Engineer: A loop glutamate, flanked by glycine and serine, marks this site on a Collinsella nucleotidyl transferase of the AbiEii/AbiGii toxin family.

The target sequence is MARSAVEGLQEFQQHMQEAAGSYALIGGTACDILLAEAGLSFRATHDFDVVIVAGDRLPQTAEAIWTLVRDGGYRCGWGEGKGSCFYRFTEPKRPGYPHMIELFAKCPDFLKGREGIDVAPIHVDENISSLSAILLDDAYYSLFLQGIRTVGGVSVLGTEYIVPFKAKAYLDLKARREAGENVDSRKVKKHKRDALRLAQLLGESEGVDLRGELKDDMLAFVKDCEVGDVNLKQIGVAGATMVQLLETMKATYGLIG

The starting nanobody is EVQLVESGGGLVQPGGSLRLSCAASGFSIGSNPYIGWVRRAPGKGEELVARINPSDGTTSYADSVKGRFTISADISKNTAYLQMNSLRVEDTAVYYCAKIRVFLLLKKYRVEYWGQGTLVTVSS

Predicted complex (target, then binder):
Amino acid sequence: MARSAVEGLQEFQQHMQEAAGSYALIGGTACDILLAEAGLSFRATHDFDVVIVAGDRLPQTAEAIWTLVRDGGYRCGWGEGKGSCFYRFTEPKRPGYPHMIELFAKCPDFLKGREGIDVAPIHVDENISSLSAILLDDAYYSLFLQGIRTVGGVSVLGTEYIVPFKAKAYLDLKARREAGENVDSRKVKKHKRDALRLAQLLGESEGVDLRGELKDDMLAFVKDCEVGDVNLKQIGVAGATMVQLLETMKATYGLIG
Amino acid sequence: EVQLVESGGGLVQPGGSLRLSCAASGFSIGSNPYIGWVRRAPGKGEELVARINPSDGTTSYADSVKGRFTISADISKNTAYLQMNSLRVEDTAVYYCAKIRVFLLLKKYRVEYWGQGTLVTVSS
Repeated sequence: MARSAVEGLQEFQQHMQEAAGSYALIGGTACDILLAEAGLSFRATHDFDVVIVAGDRLPQTAEAIWTLVRDGGYRCGWGEGKGSCFYRFTEPKRPGYPHMIELFAKCPDFLKGREGIDVAPIHVDENISSLSAILLDDAYYSLFLQGIRTVGGVSVLGTEYIVPFKAKAYLDLKARREAGENVDSRKVKKHKRDALRLAQLLGESEGVDLRGELKDDMLAFVKDCEVGDVNLKQIGVAGATMVQLLETMKATYGLIG
Repeated sequence: EVQLVESGGGLVQPGGSLRLSCAASGFSIGSNPYIGWVRRAPGKGEELVARINPSDGTTSYADSVKGRFTISADISKNTAYLQMNSLRVEDTAVYYCAKIRVFLLLKKYRVEYWGQGTLVTVSS
């Protein structure tokens, strides 16, 4: 049976059992889990990007995360911005634990006051993932809340919901690079590649009706792909044409025009 | 919490008919893209026999059963059906109702939830 090969996934799943549905993985680990569901491989990925869902089960989720971090012996960093909290857990002392965990929470002080871990400040602007930064936008956070799935005992953001995040990350980084910022072109291309690889998994009859900013962003991404010259075989898309992928995205997201 | 309960299997002679039923609970079949029937026969792999999107009535069948089997759904009863006509010995299998995920571009499917299965035996 094809399974995700991401280091630490088994240990993460075991610790997070009682928090199912109250968090979701996003980013590369989520992509790997989703592609593996269809028998497809993904690029090497080491980081866990975790989004916490606020609600009645927040204490259970906080306890599960705390136990994981304490048992793994992580170095901890913490930061906040725009009413959101960010945690970064690195350098686990025990083998078999996730290499790095980045945690986003819209609730205040999710893990504040927990004993036994030294917490250092992190520079939020420079040290969080592109996907976590996108969650500061209320429209994208609201979209995230709609798309939480369970796969193999792990809560992940579903394919139909990750694709808009990857598309947005690509567009944002591309615009910053065009504005003269020193952005690694490989990071920009990575997000576009990931979105196109995930698009192979779209095509279920139930779509995600995108509106406003979300729709505008996906339309811009589709247009970018129409005028670009991406070699689909080079990025690991062997069974579909760009026309097929884009038509599937248009149908999934209700894009007209 | 999602459950799929099959009924209607049994022993039938070649050329006969059976109707399988699948009562769903824990979700609405009208708001889910696909429900279908997967069969497993001794010494053979699994086969997606039929699937339906209950919201728009779109169906698909394996070549081995086209023209003989008909899948249908009743959203108000949250139930799917497989009408099996002109049965052959090679149709003998355990038939599972399944809530499935379809990857159209990859020409693959994956079962999200399985029923318990119902045995269909076609024998003289």

Analyst: None of these binders has been made or assayed, so all structures and binding effects are predictions. Numbering runs sequentially along each chain. That glutamate is target Glu204, which forms a salt bridge with Arg101 in the nanobody's CDR3 loop.

Engineer: What do Phe103Tyr and Leu104Arg do in CDR3?

Analyst: Predicted affinity increases, and this mutant becomes the baseline. Tyr103 rests against target Ala38 and Leu201, as phenylalanine does. Whereas Leu104 only grazes target Gly203, Arg104 lies along that loop and Thr248, pairs backbones with Leu202, and hydrogen-bonds to Thr252 and the Gly203 backbone. Arginine's reach and polar tip may explain the gain, though neither substitution is isolated here.

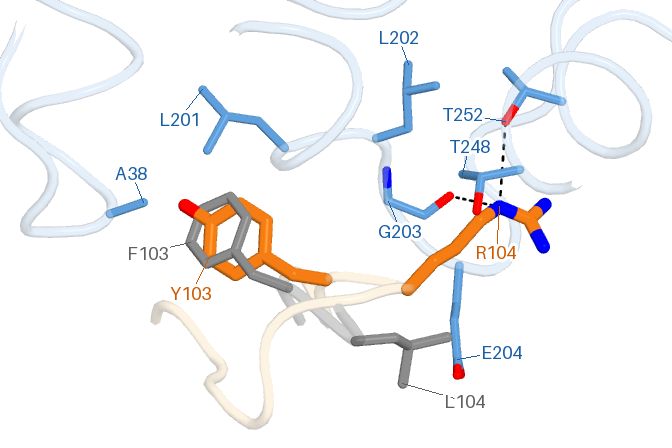
Leu104Arg and Phe103Tyr near target Ala38, Leu201, Leu202 and Thr248, with old side chains gray, new ones orange and target residues blue. These views use one predicted model apiece and draw its polar contacts as dashes; the discussion ignores those that don't recur across predictions.

Engineer: And Arg110Thr, further along CDR3?

Analyst: It ranks better and is carried forward. Both side chains touch Glu37 on a target helix, while binder Glu112 gains contact with target Arg149. Removing a positive charge near Arg149 might help, but the contacts give no clear reason.

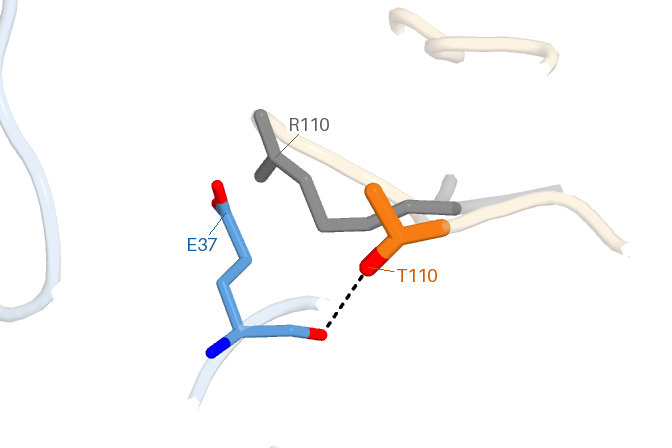
Arg110Thr beside target Glu37.

Engineer: How about Tyr34Arg in CDR1, with Val102Asn and Leu105Trp in CDR3?

Analyst: Predicted affinity is lower, so the baseline stays. Position 34 trades a hydrogen bond to target Glu204 for a salt bridge, but Asn102 loses valine's backbone pairing with that residue. The bulky Trp105 leaves target Leu245 and reaches Gln200 and Ala240, and binder Arg104 loses its backbone bond to Leu202. The lost pairing may outweigh the new contacts.

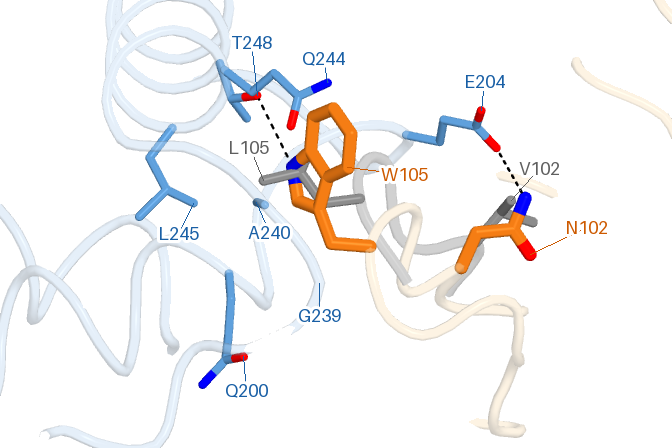
Leu105Trp and Val102Asn among target Gln200, Glu204, Ala240, Gln244 and Leu245.

Engineer: What does Arg101Tyr do?

Analyst: Predicted affinity is about the same, and the substitution is not kept. In the baseline, Arg101 forms a salt bridge with target Glu160 but sits near the positive Arg149. Tyrosine avoids that repulsion and hydrogen-bonds to Glu160 and the Gly203 backbone, so gains and losses plausibly cancel.

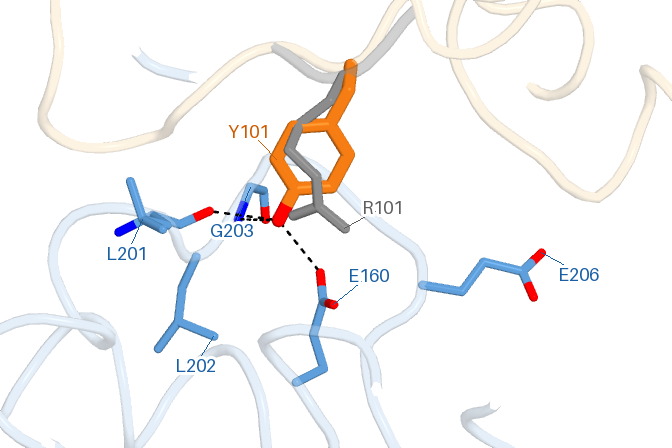
Arg101Tyr near target Glu160, Leu201 and Gly203.

Engineer: And Asn32Gly in CDR1?

Analyst: The predicted effect is neutral, leaving the baseline unchanged. Asn32 only brushes target Ser205 and Glu206, and glycine makes no lasting contact, so there seems little to lose.

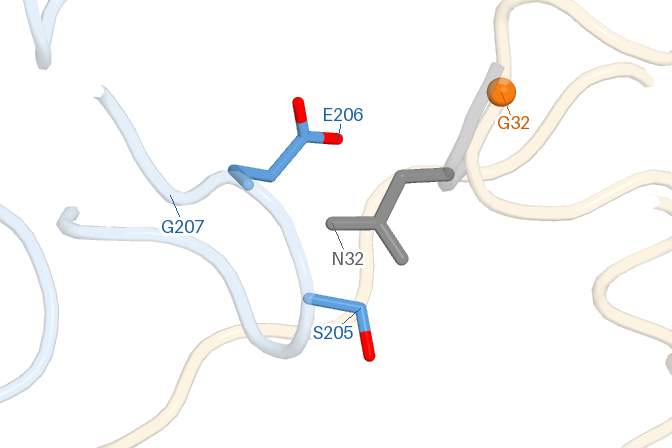
Asn32Gly beside target Ser205 and Glu206.

Engineer: What happens with Arg104Tyr?

Analyst: It is expected to reduce affinity, so arginine stays. Tyrosine touches target Glu204 but gives up Thr248 and the backbone bond to Leu202. Binder residues 101 and 102 also lose hydrogen bonds to the target backbone, suggesting that the rigid ring displaces this stretch of CDR3.

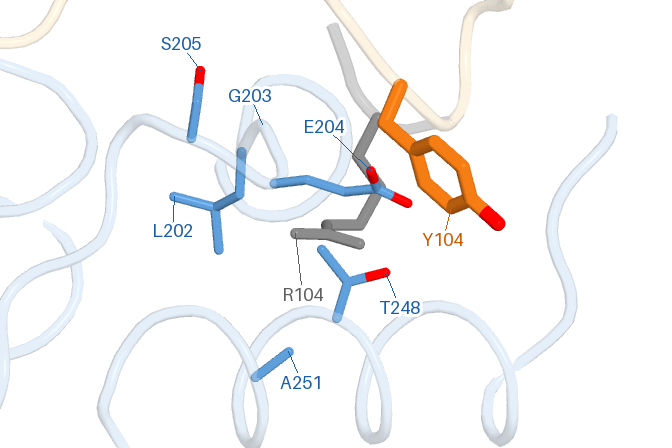
Arg104Tyr near target Leu202, Glu204 and Thr248.

Engineer: And its neighbor, with Tyr103Val?

Analyst: That mutant ranks worse and is set aside. Tyrosine spans target Ala38 and Leu201, on separate helices, whereas valine reaches only Leu201. Binder Arg104 and Leu105 lose contacts too, so the ring probably helps position its neighbors.

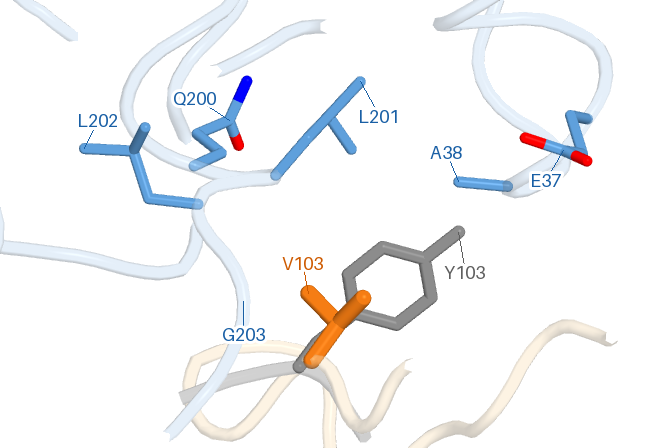
Tyr103Val near target Ala38 and Leu201.

Engineer: What about Arg104Ser, Leu106Lys and Glu112Asp, all in CDR3?

Analyst: Predicted affinity decreases sharply, and none is kept. In the baseline, Arg104 engages target Leu202 and Thr248, Leu106 skims a largely nonpolar patch around Leu40, and Glu112 forms a salt bridge with Arg149. The mutant cannot be placed reliably on the target, so its contacts cannot tell us which substitution matters most.

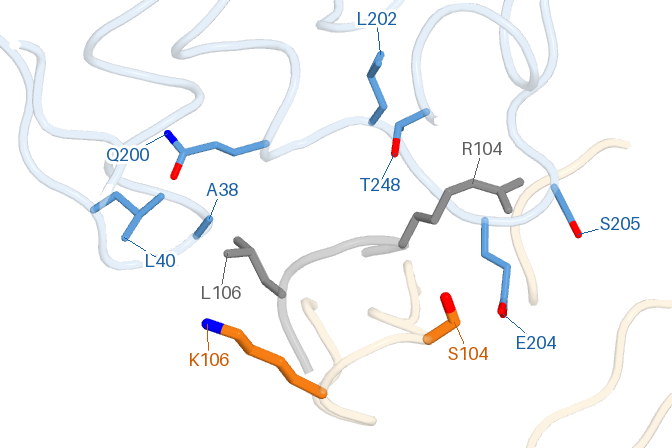
Arg104Ser and Leu106Lys laid onto the baseline's pose, near target Leu40, Gln200, Leu202 and Thr248.

Engineer: How do Asn32Thr and Tyr34Ser fare in CDR1?

Analyst: Their predicted effect is negative, and the baseline stands. Neither new residue holds a target contact, so tyrosine's hydrogen bond and packing with target Glu204 disappear. Binder residues 101, 102 and 104 also lose bonds to the target backbone, hinting that CDR1 supports CDR3 in this baseline.

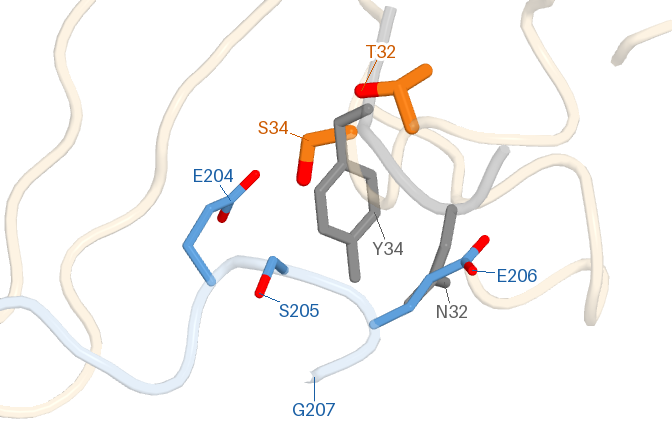
Tyr34Ser and Asn32Thr beside target Glu204, Ser205 and Glu206.

Engineer: What does Arg104Gln give?

Analyst: Lower predicted affinity, so Arg104 remains. Glutamine only grazes target Leu202 through Glu204, and backbone pairing is lost at both 102 and 104 of the binder. A shorter, neutral hydrogen-bond donor apparently cannot stand in for arginine.

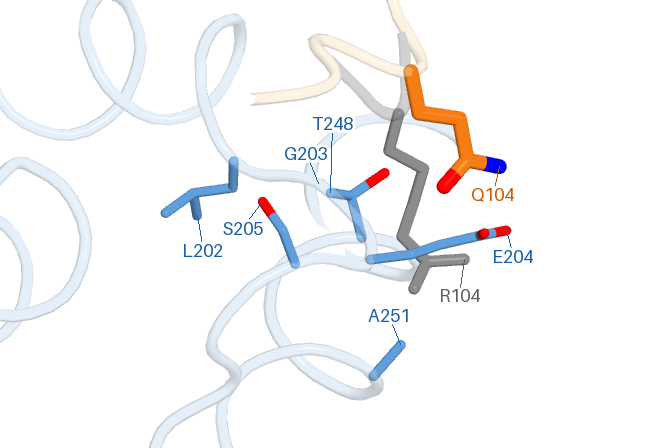
Arg104Gln near target Leu202, Gly203, Glu204 and Thr248.

Engineer: And Pro33Asn in CDR1, with Arg101Tyr and Thr110Arg?

Analyst: Together they are expected to enhance affinity, and all enter the baseline. Position 33 remains at the edge of the interface. Tyr101 replaces the salt bridge to target Glu160 with a hydrogen bond, adds another to the Gly203 backbone and rests against Leu202. Arg110 gains a salt bridge with target Glu37, although it lies near Arg149, which loses its salt bridge with binder Glu112. Arg101Tyr alone is neutral in the predictions, so the gain appears to need one or both companions.

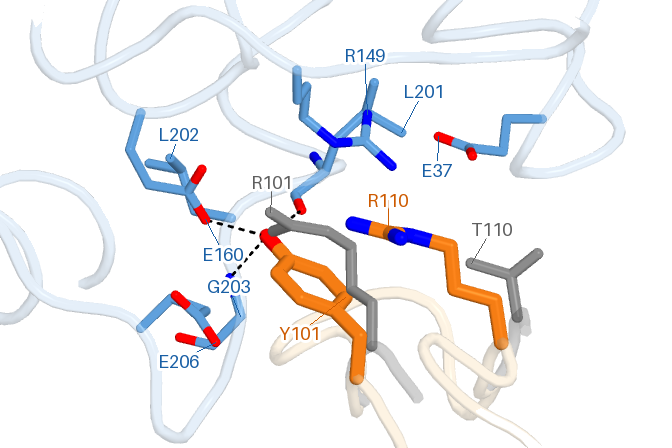
Arg101Tyr and Thr110Arg among target Glu37, Arg149, Glu160 and Gly203.

Engineer: What does Arg110Thr do on this baseline?

Analyst: Here predicted affinity decreases, so arginine is retained. Threonine still touches target Glu37 but cannot form the salt bridge. The same substitution ranks better earlier, where arginine lacks that bridge, suggesting that the charge pays only when it is paired.

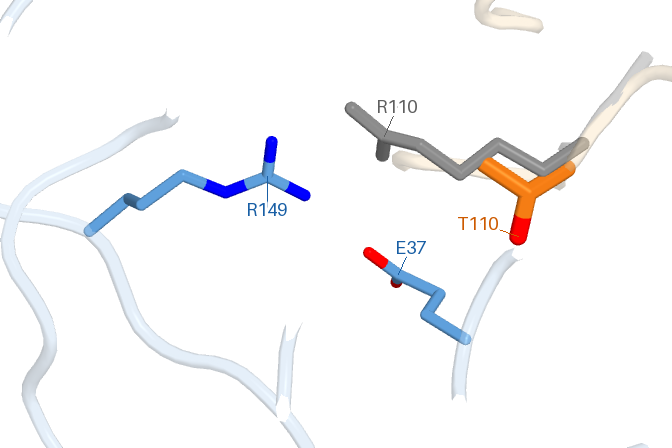
Arg110Thr near target Glu37 and Arg149.

Engineer: And Tyr34Ser alone?

Analyst: It ranks about level, and Tyr34 stays. Serine keeps the hydrogen bond to target Glu204. Binder Ser31 and Asn32 gain contacts with the target loop, perhaps offsetting those that Tyr101 loses with Glu160 and Leu202. The ring at 34 seems dispensable in this background.

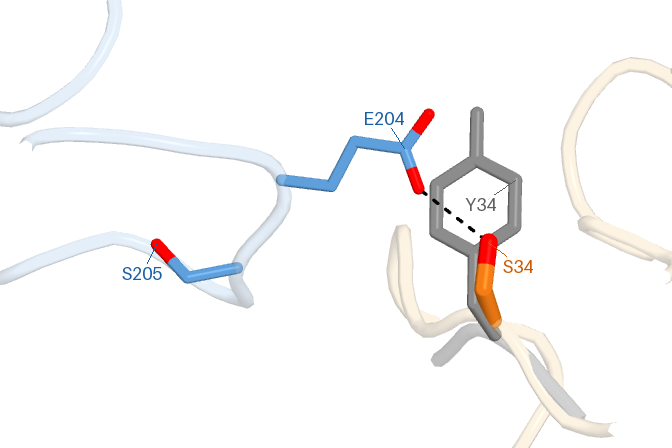
Tyr34Ser beside target Glu204 and Ser205.

Engineer: What about Arg51Tyr in CDR2, with Arg104Leu and Leu105Val?

Analyst: The mutant ranks worse and is not adopted. Tyr51 loses arginine's faint contact with target Glu204. Leu104 keeps the Leu202 backbone pairing and Thr248 contact but lacks the hydrogen bonds to the Gly203 and Glu204 backbone. The shorter Val105 no longer sits snugly against target Gln244 and Leu245, and binder Tyr34 loses its hydrogen bond. Any of these could contribute.

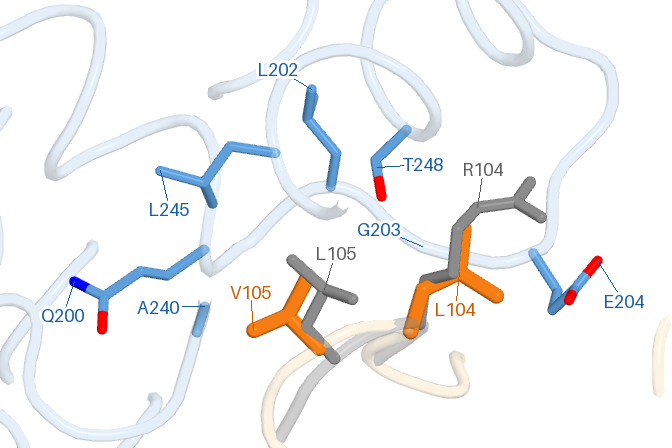
Arg104Leu and Leu105Val near target Leu202, Glu204, Leu245 and Thr248.

Engineer: Which design is best overall?

Analyst: The one carrying Pro33Asn, Arg101Tyr, Phe103Tyr and Leu104Arg. It ranks far better than the start, with moderate confidence in its predicted interface.

Its sequence is EVQLVESGGGLVQPGGSLRLSCAASGFSIGSNNYIGWVRRAPGKGEELVARINPSDGTTSYADSVKGRFTISADISKNTAYLQMNSLRVEDTAVYYCAKIYVYRLLKKYRVEYWGQGTLVTVSS

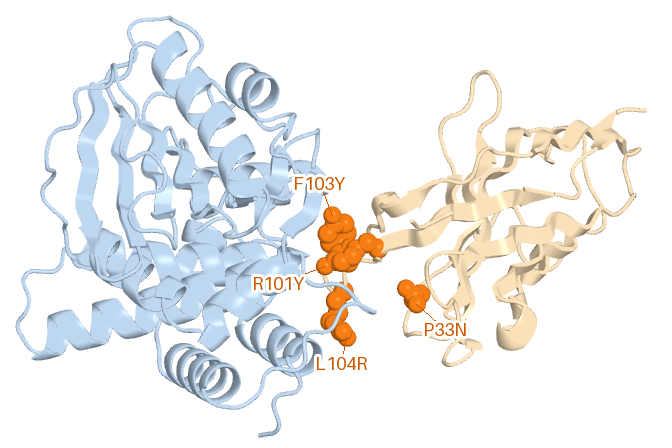
The final complex, with the target pale blue, the binder pale orange and side chains that differ from the start as orange spheres.

Engineer: So what does this target want from a binder?

Analyst: The predictions favor a CDR3 that pairs its backbone with target Leu202 and Glu204, through binder Arg104 and Val102. Position 104 suits long, hydrogen-bonding arginine over tyrosine or glutamine, and 103 suits an aromatic ring spanning target Ala38 and Leu201. Leucine at 105 fits against target Gln244 and Leu245, though its replacements appear only in combinations.

Around that core, they favor a hydrogen-bond donor at 34 for target Glu204, tyrosine or arginine at 101 for Glu160, and arginine at 110 where it can bridge to Glu37. They disfavor substitutions that loosen the backbone pairing, even when a new salt bridge comes in exchange.